# Designing an antibody against archaeal SRP19

The target is the archaeal signal recognition particle 19 kDa protein (SRP19), part of the machinery that directs new proteins to membranes. The binding site spans two helical stretches and neighbouring strand and loop residues.

Target sequence: MSSKKPTVIYPEYFDVRLKRSEGRKVPASEAVKSPNIDELSIILSKLGCDFSISESRHPSNWASSKGCLKVNAQFSKTQLLHKLGAGLKELRKTN

Starting antibody Fv: VH: QVQLVESGGGLVKPGGSLRLSCAASGFTFSKNFMTWIRQAPGQGLEWVSYILRDGDTTYYADSVKGRFTISRDNAKNSLFLQMNSLRVEDTAVYYCARLTHRIYMDVWGQGTTVTVSS VL: DIQMTQSPSSLSASVGDRVTITCRASQSINKFLNWYQQKPGKAPKLLIYAASKLQSGVPSRFSGSGSGTDFTLTISSLQPEDFATYYCQQSYDYVELTFGQGTRLEIK

Co-folded model of the target and the binder:
């Protein structure tokens, strides 16, 4: 069984203040102001994903100021992004 | 070795205010979520509020929204609960607890008692 | 919010008995269910998380099972130190945490 490289998730993917060209990876309807890596970790735990928090900067660098999550998931990256975006909207609606 | 110690409980009249503190030791406080849980006399456990590592992201039970404020000072390894507009039904033992990212409490303090009575 | 209902509210049992406590959620919570033990005058202590995973330092006579809406805490051979109140708590709703009303386990 070959090892699988973890999916890298940056909080900026879900930042409603960013354009798609600036790193947002989900529609504005699935994005929030100032996405929080800790909120993402709560959602990942609910999804049953193993993950780690990394302070590593991505080579392209605009996304790295808040660190990232390295996720071992059975979902595709596109599916994971959608689930995380939906989870963020749910968390922020009740606050 | 891991320890949470609450303080600041006491007797207060309805409409009054009280500030609870929780001192943490034996773990890296700034890397952990924290929560308050309360227990009225002879009753079960009720969640009050929790706070994420950044100190800015907070969540409250409906029964305390607008009256209670959770906060933390990571430099002092301390968690706080500011309780305003207190009501008789806020009478309880208040527990400080460490909250995991799977939303359960793996470390608890021994509690501090708040009595709201005229 | 998600209501958690425990059964029974109290029970009496003898040392050595097998004891079963149930917890029912008002909607499916998958395996996001935790169990706590509270002795009189003491803080609660985590026993089981994720429905069936034993917390470090908890004796193996404790076990948890269930998924969806129905969950069970089992003590396989009751010991004197197990007389306490037991609470379930759901982790599915991460902004409105709720506990069961508790089950008091008394010595017969």
């Amino acid at each position: 069984m070959s090892s699988k490289k973890p999916t890298v998730i940056y909080p900026e993917y879900f930042d409603v203040r960013l354009k798609r060209s600036e790193g947002r990876k989900v529609p504005a309807s699935e994005a929030v102001k100032s996405p929080n890596i800790d909120e993402l970790s709560i959602i990942l735990s609910k999804l049953g994903c193993d993950f780690s928090i990394s302070e590593s900067r991505h080579p392209s660098n605009w996304a790295s100021s808040k660190g990232c999550l390295k996720v071992n998931a059975q979902f595709s990256k596109t599916q994971l992004l959608h689930k995380l975006g939906a989870g963020l909207k749910e968390l922020r609606k009740t606050n | 070795q891991v320890q949470l110690v609450e303080s600041g409980g006491g007797l207060v009249k309805p409409g009054g205010s009280l500030r609870l503190s929780c001192a943490a030791s034996g773990f890296t406080f700034s890397k952990n979520f924290m929560t308050w849980i309360r227990q009225a006399p002879g009753q079960g456990l009720e969640w009050v509020s929790y706070i994420l590592r950044d100190g800015d992201t907070t969540y409250y039970a409906d029964s305390v929204k607008g009256r209670f404020t959770i906060s933390r000072d990571n430099a002092k390894n301390s968690l706080f609960l500011q309780m305003n507009s207190l009501r008789v039904e806020d009478t309880a033992v208040y527990y400080c607890a460490r909250l995991t990212h799977r939303i359960y409490m793996d470390v608890w303090g021994q509690g501090t008692t708040v009595t709201v009575s005229s | 919010d998600i209501q958690m209902t425990q059964s029974p509210s109290s029970l009496s049992a003898s040392v050595g008995d097998r004891v079963t406590i149930t917890c029912r959620a008002s909607q499916s919570i998958n395996k996001f269910l935790n169990w706590y033990q509270q002795k009189p005058g003491k803080a609660p202590k985590l026993l089981i998380y994720a429905a069936s995973k034993l917390q470090s330092g908890v004796p193996s006579r404790f076990s948890g099972s269930g998924s969806g809406t129905d969950f069970t805490l089992t003590i396989s051979s009751l010991q004197p130190e197990d007389f306490a109140t037991y609470y379930c708590q759901q982790s599915y709703d991460y902004v409105e945490l709720t506990f069961g009303q508790g089950t008091r386990l008394e010595i017969k």

Nothing here is measured experimentally: structures and binding effects alike are computational predictions. Numbering runs sequentially along each chain. Antibody residues are marked VH or VL, and unmarked residues are the target's. Each trial modifies the running best, initially the starting design.

## 1. VH L52I + D54N + Y59D + I103V

Do these four substitutions reduce predicted binding?

Prediction: Yes, greatly. Originally, VH L52 rests against D38 and I42, VH D54 hydrogen-bonds to N36, VH Y59 contacts E39, L91 and N95, and VH I103 meets I42. The variant cannot be placed reliably, leaving the cause unclear.

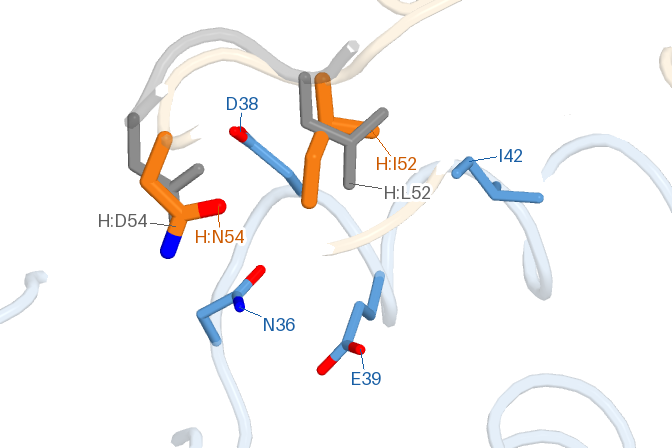
VH L52I + D54N near N36, D38, E39 and I42, with old side chains gray, new ones orange and target residues blue. Throughout, dashed lines are the polar contacts of just the one model drawn; only those that persist from model to model count as bonds in the text.

## 2. VH L52Y + VL Y92W

Would this variant be expected to bind less well than the running best?

Prediction: Yes, far less well. Both substitutions enlarge contacting side chains: VH L52 lies against D38 and I42, and VL Y92 against K46. Crowding is plausible, but no dependable structure confirms it.

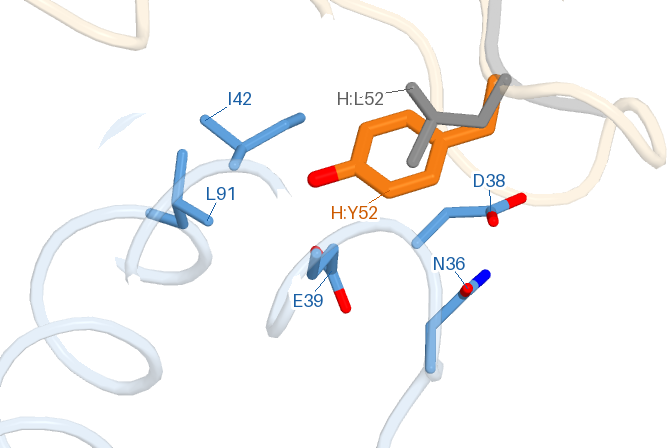
VH L52Y overlaid on the earlier pose, near D38, E39 and I42.

## 3. VL F32N

In the computational model, does VL F32N tighten or loosen the complex?

Prediction: It tightens it greatly and becomes the running best. Phenylalanine only leans on K46, whereas asparagine hydrogen-bonds to the backbone of S45 and K46, which seems to suit a small amide. VH H101 also gains a hydrogen bond to D38, although a few contacts elsewhere disappear.

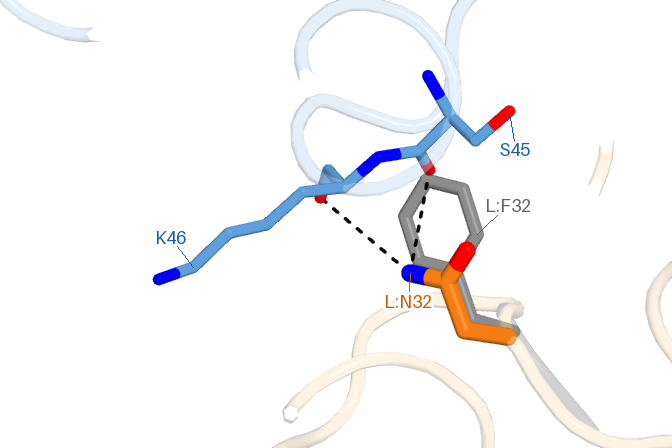
VL F32N beside S45 and K46, with the old binder overlaid on the new pose.

## 4. VH T57Q + R102Q + M105L + VL S91T

Does this modelled variant still hold the target as well as before?

Prediction: Yes, and even better, so all four substitutions carry forward. VH T57 only grazes N95, while the longer glutamine hydrogen-bonds to N36 and E39. VH Q102 stays against F51 but loses arginine's bond to that residue's backbone. The other two positions make no lasting contact before or after. The new hydrogen bonds may explain the gain, though VH T57Q is not tested alone.

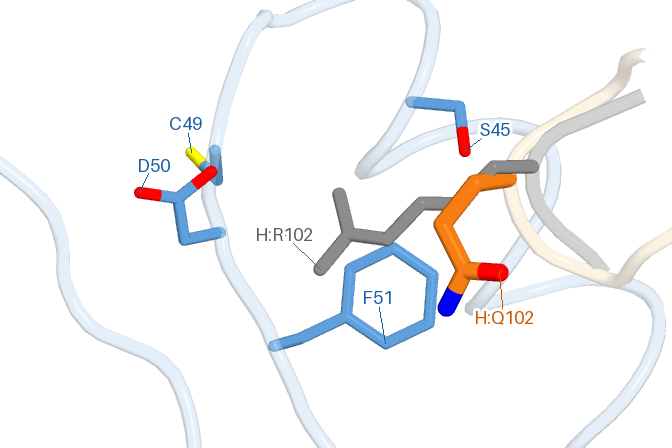
VH R102Q near S45, D50 and F51.

## 5. VH Q102R

Does restoring this arginine reduce predicted binding?

Prediction: No, binding holds. The hydrogen bond to the F51 backbone returns without evident benefit, suggesting that the previous gain comes from the other substitutions. The running best keeps glutamine.

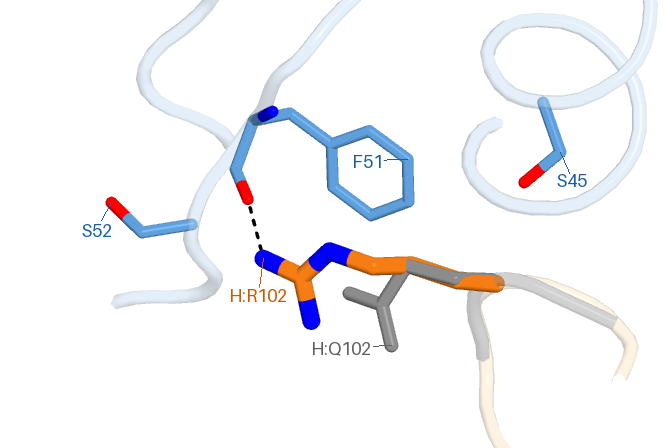
VH Q102R beside S45, F51 and S52.

## 6. VH H101W + VL V95N

Would this pair bind less well than the running best in the model?

Prediction: No, about as well, and neither substitution is kept. Tryptophan gives up histidine's D38 contacts, retains S41, S45 and I53, and adds F51. VL N95 hydrogen-bonds to T94, which valine only brushes. Gains and losses may cancel.

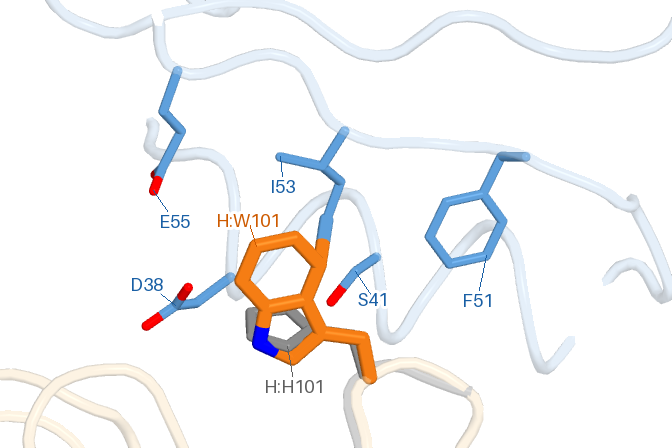
VH H101W among D38, S41, F51 and I53.

## 7. VH F33L + Y59V + H101G + VL Y94H

Do these substitutions tighten or loosen the computed complex?

Prediction: They loosen it sharply. Lacking a side chain, VH G101 loses histidine's close fit against D38, S41 and I53. VH V59 lets go of L91 and VL H94 of K46, while VH L33 still meets D38. Shrinking four side chains probably leaves the interface underfilled.

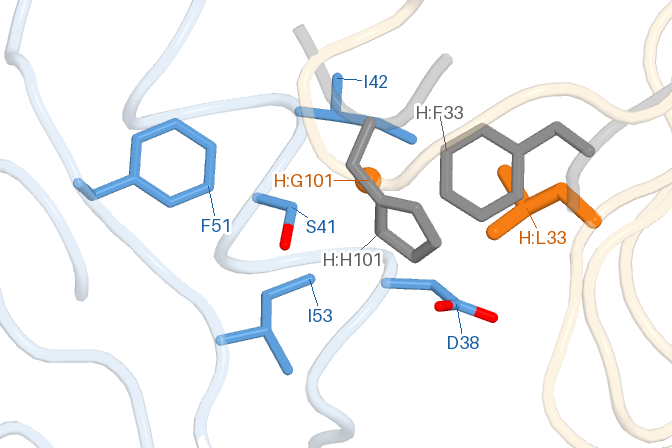
VH H101G + F33L near D38, S41, I42 and I53.

## 8. VH F33L + Q102N

Is this variant predicted to hold on as well as before?

Prediction: No, it holds on less well. VH L33 and VH N102 keep their respective partners, D38 and F51, but VH L52 loses I42, as in trial 7. The phenylalanine ring may support its neighbour, although neither substitution is isolated.

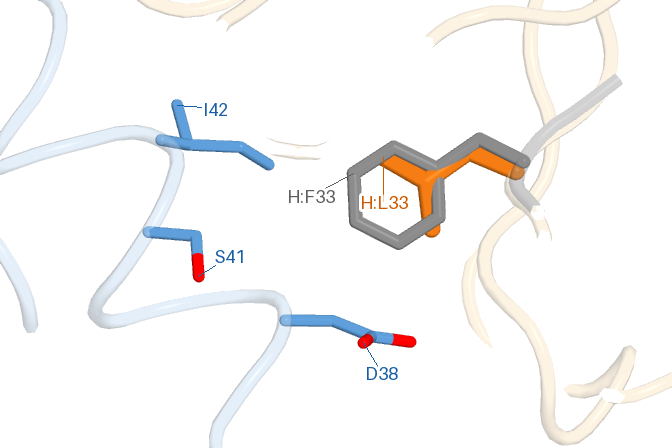
VH F33L beside D38, S41 and I42.

## 9. VH F33Y + VL N32H

Does this pair reduce computed binding?

Prediction: Yes, severely. Tyrosine adds a hydroxyl to the ring lying against D38, and histidine replaces the amide bonded to the K46 backbone. The variant's placement is too uncertain to show which matters.

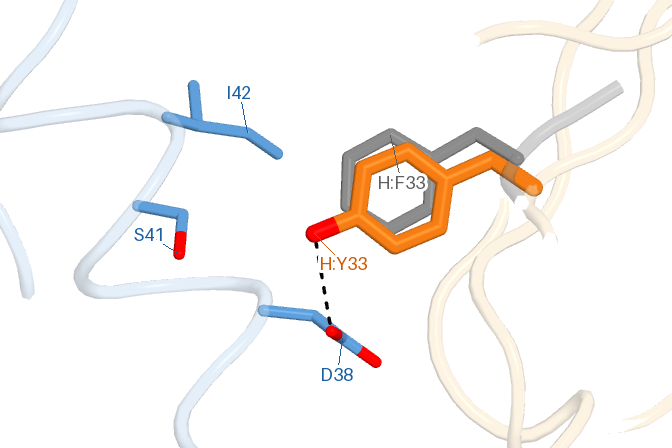
VH F33Y near D38, S41 and I42.

## 10. VH L52K + H101M

Would this variant be expected to bind less well than the running best?

Prediction: Yes, much less well. Lysine loses leucine's contact with I42, plausibly because a charge suits that hydrophobic neighbour poorly. Methionine still lies against D38, S41 and I53, but histidine's hydrogen bonds to D38 and S45 are gone. Either substitution could contribute.

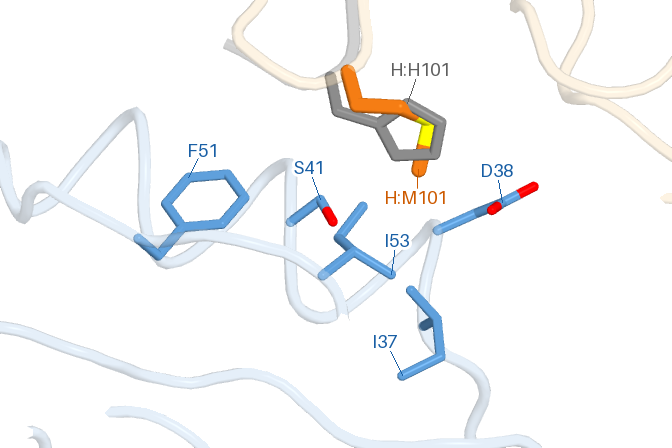
VH H101M among D38, S41, F51 and I53.

## 11. VH H101P + VL N32H

In the model, does this pair tighten or loosen the complex?

Prediction: It loosens it greatly. Proline, which constrains the backbone and cannot donate a hydrogen bond, retains only I53 of VH H101's partners. VL H32 shifts from K46 toward S45 and G48, and the salt bridge between VL K53 and D50 breaks.

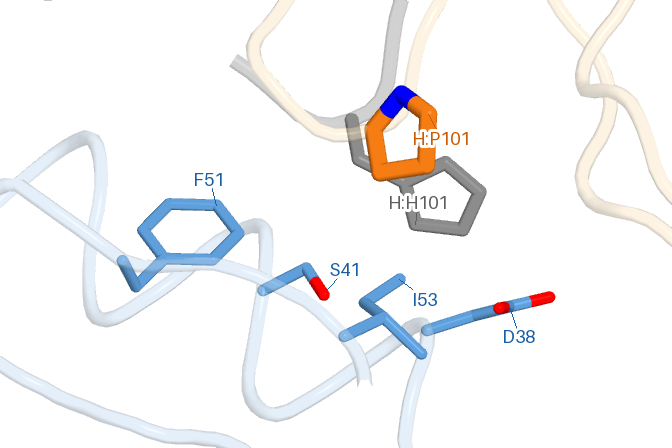
VH H101P near D38, S41, F51 and I53.

## 12. VL N32H

With VL N32H alone, does the modelled antibody hold on as well as before?

Prediction: No, far less well. Histidine keeps asparagine's K46 contacts and adds S45, so the contacts do not explain the loss. Since phenylalanine also fares much worse than asparagine, this position may accommodate rings poorly.

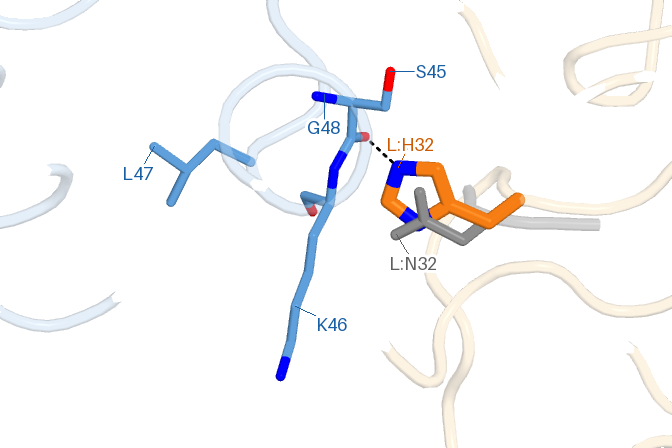
VL N32H beside S45, K46, L47 and G48.

## 13. VL Y92D

Does VL Y92D reduce predicted binding?

Prediction: No, binding holds. Tyrosine's packing against K46 gives way to a hydrogen bond from the antibody backbone, with no salt bridge despite the opposite charges. The ring appears dispensable, but the running best retains it.

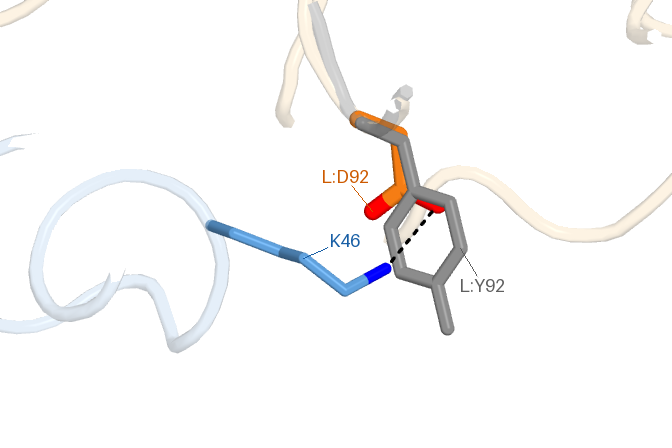
VL Y92D beside K46.

## 14. VH I103V

Would VH I103V bind less well than the running best in the model?

Prediction: No, about as well. Isoleucine skims I42 and S45, while the shorter valine settles against I42. Either branched hydrophobic side chain seems adequate, and isoleucine stays.

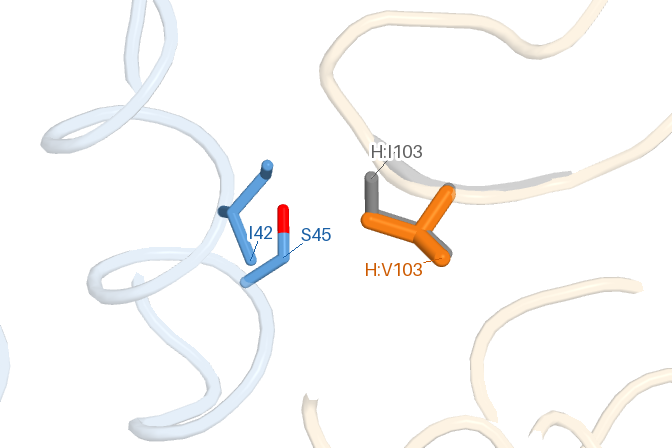
VH I103V near I42 and S45.

## 15. VH F33L + I103S + VL K53S + V95W

Do these substitutions tighten or loosen the modelled complex?

Prediction: They loosen it. VL W95 gains packing against L91 and T94, but VL S53 forfeits the D50 salt bridge and VH S103 hardly reaches the target. VH L33 keeps D38, yet once again VH L52 loses I42. Together, the losses apparently outweigh the added packing.

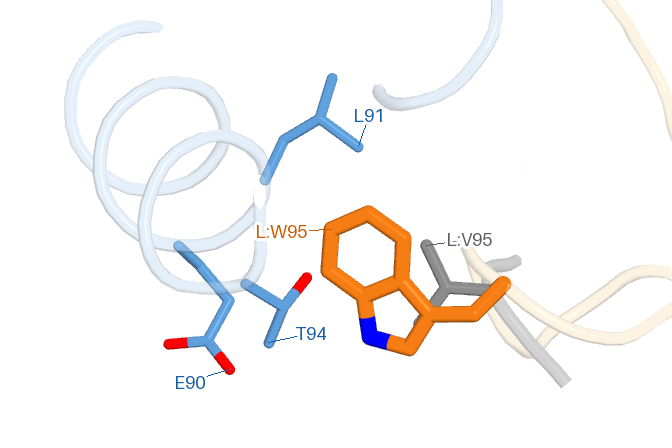
VL V95W near E90, L91 and T94.

## 16. VH D56K + Y59W

Is this variant expected to hold the target as well as before?

Prediction: Yes, and even better, making it the running best. Where tyrosine rests on L91, the larger tryptophan spans I42, L91 and N95 and hydrogen-bonds to T94. VH Q57 and VH T58 also gain contacts with N95. Bridging both helices probably helps. VH K56 only grazes N95, where aspartate has no lasting contact, but its charge reversal could contribute too.

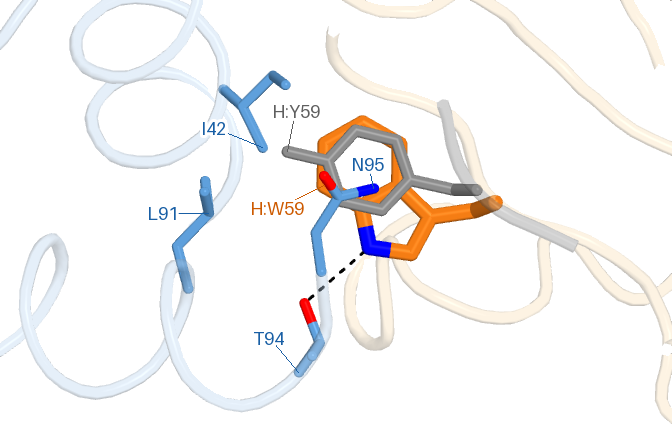
VH Y59W among I42, L91, T94 and N95.

## 17. VL K53Y

Does VL K53Y reduce computed binding?

Prediction: No, binding holds. A hydrogen bond to D50 replaces the salt bridge, suggesting that a neutral polar partner suffices. The running best keeps lysine.

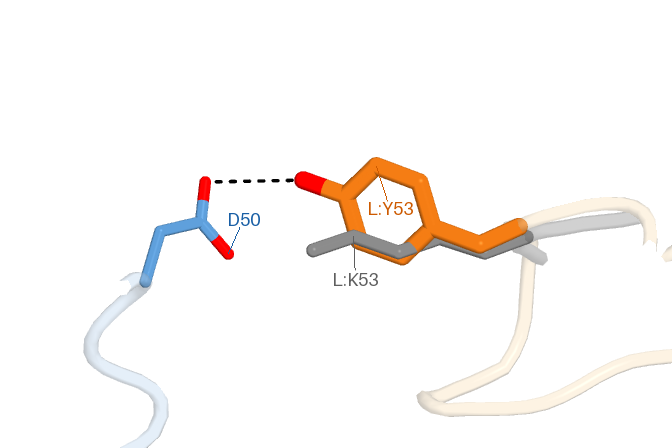
VL K53Y beside D50.

## 18. VH R53Y + Q102Y

Would this variant be predicted to bind less well than the running best?

Prediction: Yes, far less well. VH Y53 remains against D38 but cannot form arginine's salt bridges with D38 and E55. VH Y102 keeps F51 and adds a bond to its backbone, while VH H101 loses its bond to S45. Removing a positive charge beside two acids is a likely cause, though not an isolated one.

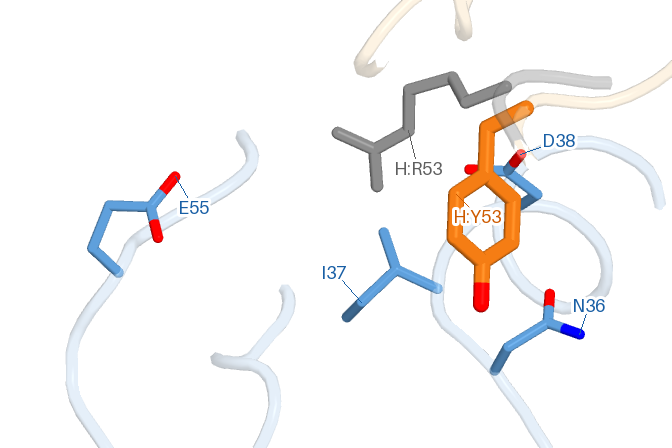
VH R53Y near N36, I37, D38 and E55.

## The overall best design

The design from trial 16 is best overall, with predicted binding far better than the start. It carries VH D56K + T57Q + Y59W + R102Q + M105L and VL F32N + S91T.

Final sequences: VH: QVQLVESGGGLVKPGGSLRLSCAASGFTFSKNFMTWIRQAPGQGLEWVSYILRDGKQTWYADSVKGRFTISRDNAKNSLFLQMNSLRVEDTAVYYCARLTHQIYLDVWGQGTTVTVSS VL: DIQMTQSPSSLSASVGDRVTITCRASQSINKNLNWYQQKPGKAPKLLIYAASKLQSGVPSRFSGSGSGTDFTLTISSLQPEDFATYYCQQTYDYVELTFGQGTRLEIK

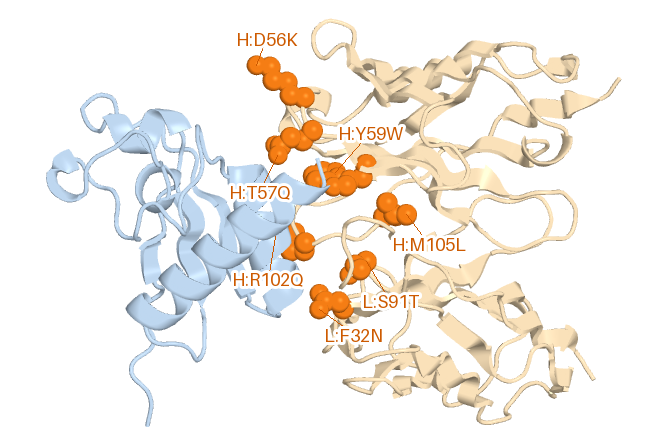
The final complex, with the target pale blue, the binder pale orange and side chains that differ from the start as orange spheres.

## What this target wants from a binder

The predictions most clearly favor a small amide at VL 32, bonding to the backbone around K46. Combined substitutions suggest a broad aromatic at VH 59 across I42 and L91, a long polar side chain at VH 57 for N36 and E39, and a positive charge at VH 53 for D38 and E55. They also favor keeping VH F33 against D38, VH L52 and VL Y94 against I42, and a hydrogen-bonding aromatic at VH 101.

VH 102, VH 103, VL 53 and VL 92 each tolerate an alternative that preserves contact with the target. The clearest things to avoid are histidine and phenylalanine at VL 32. With less certainty, the predictions also disfavor replacing VH F33, VH L52 or VH R53, shrinking VH 59, and putting glycine, proline or methionine at VH 101.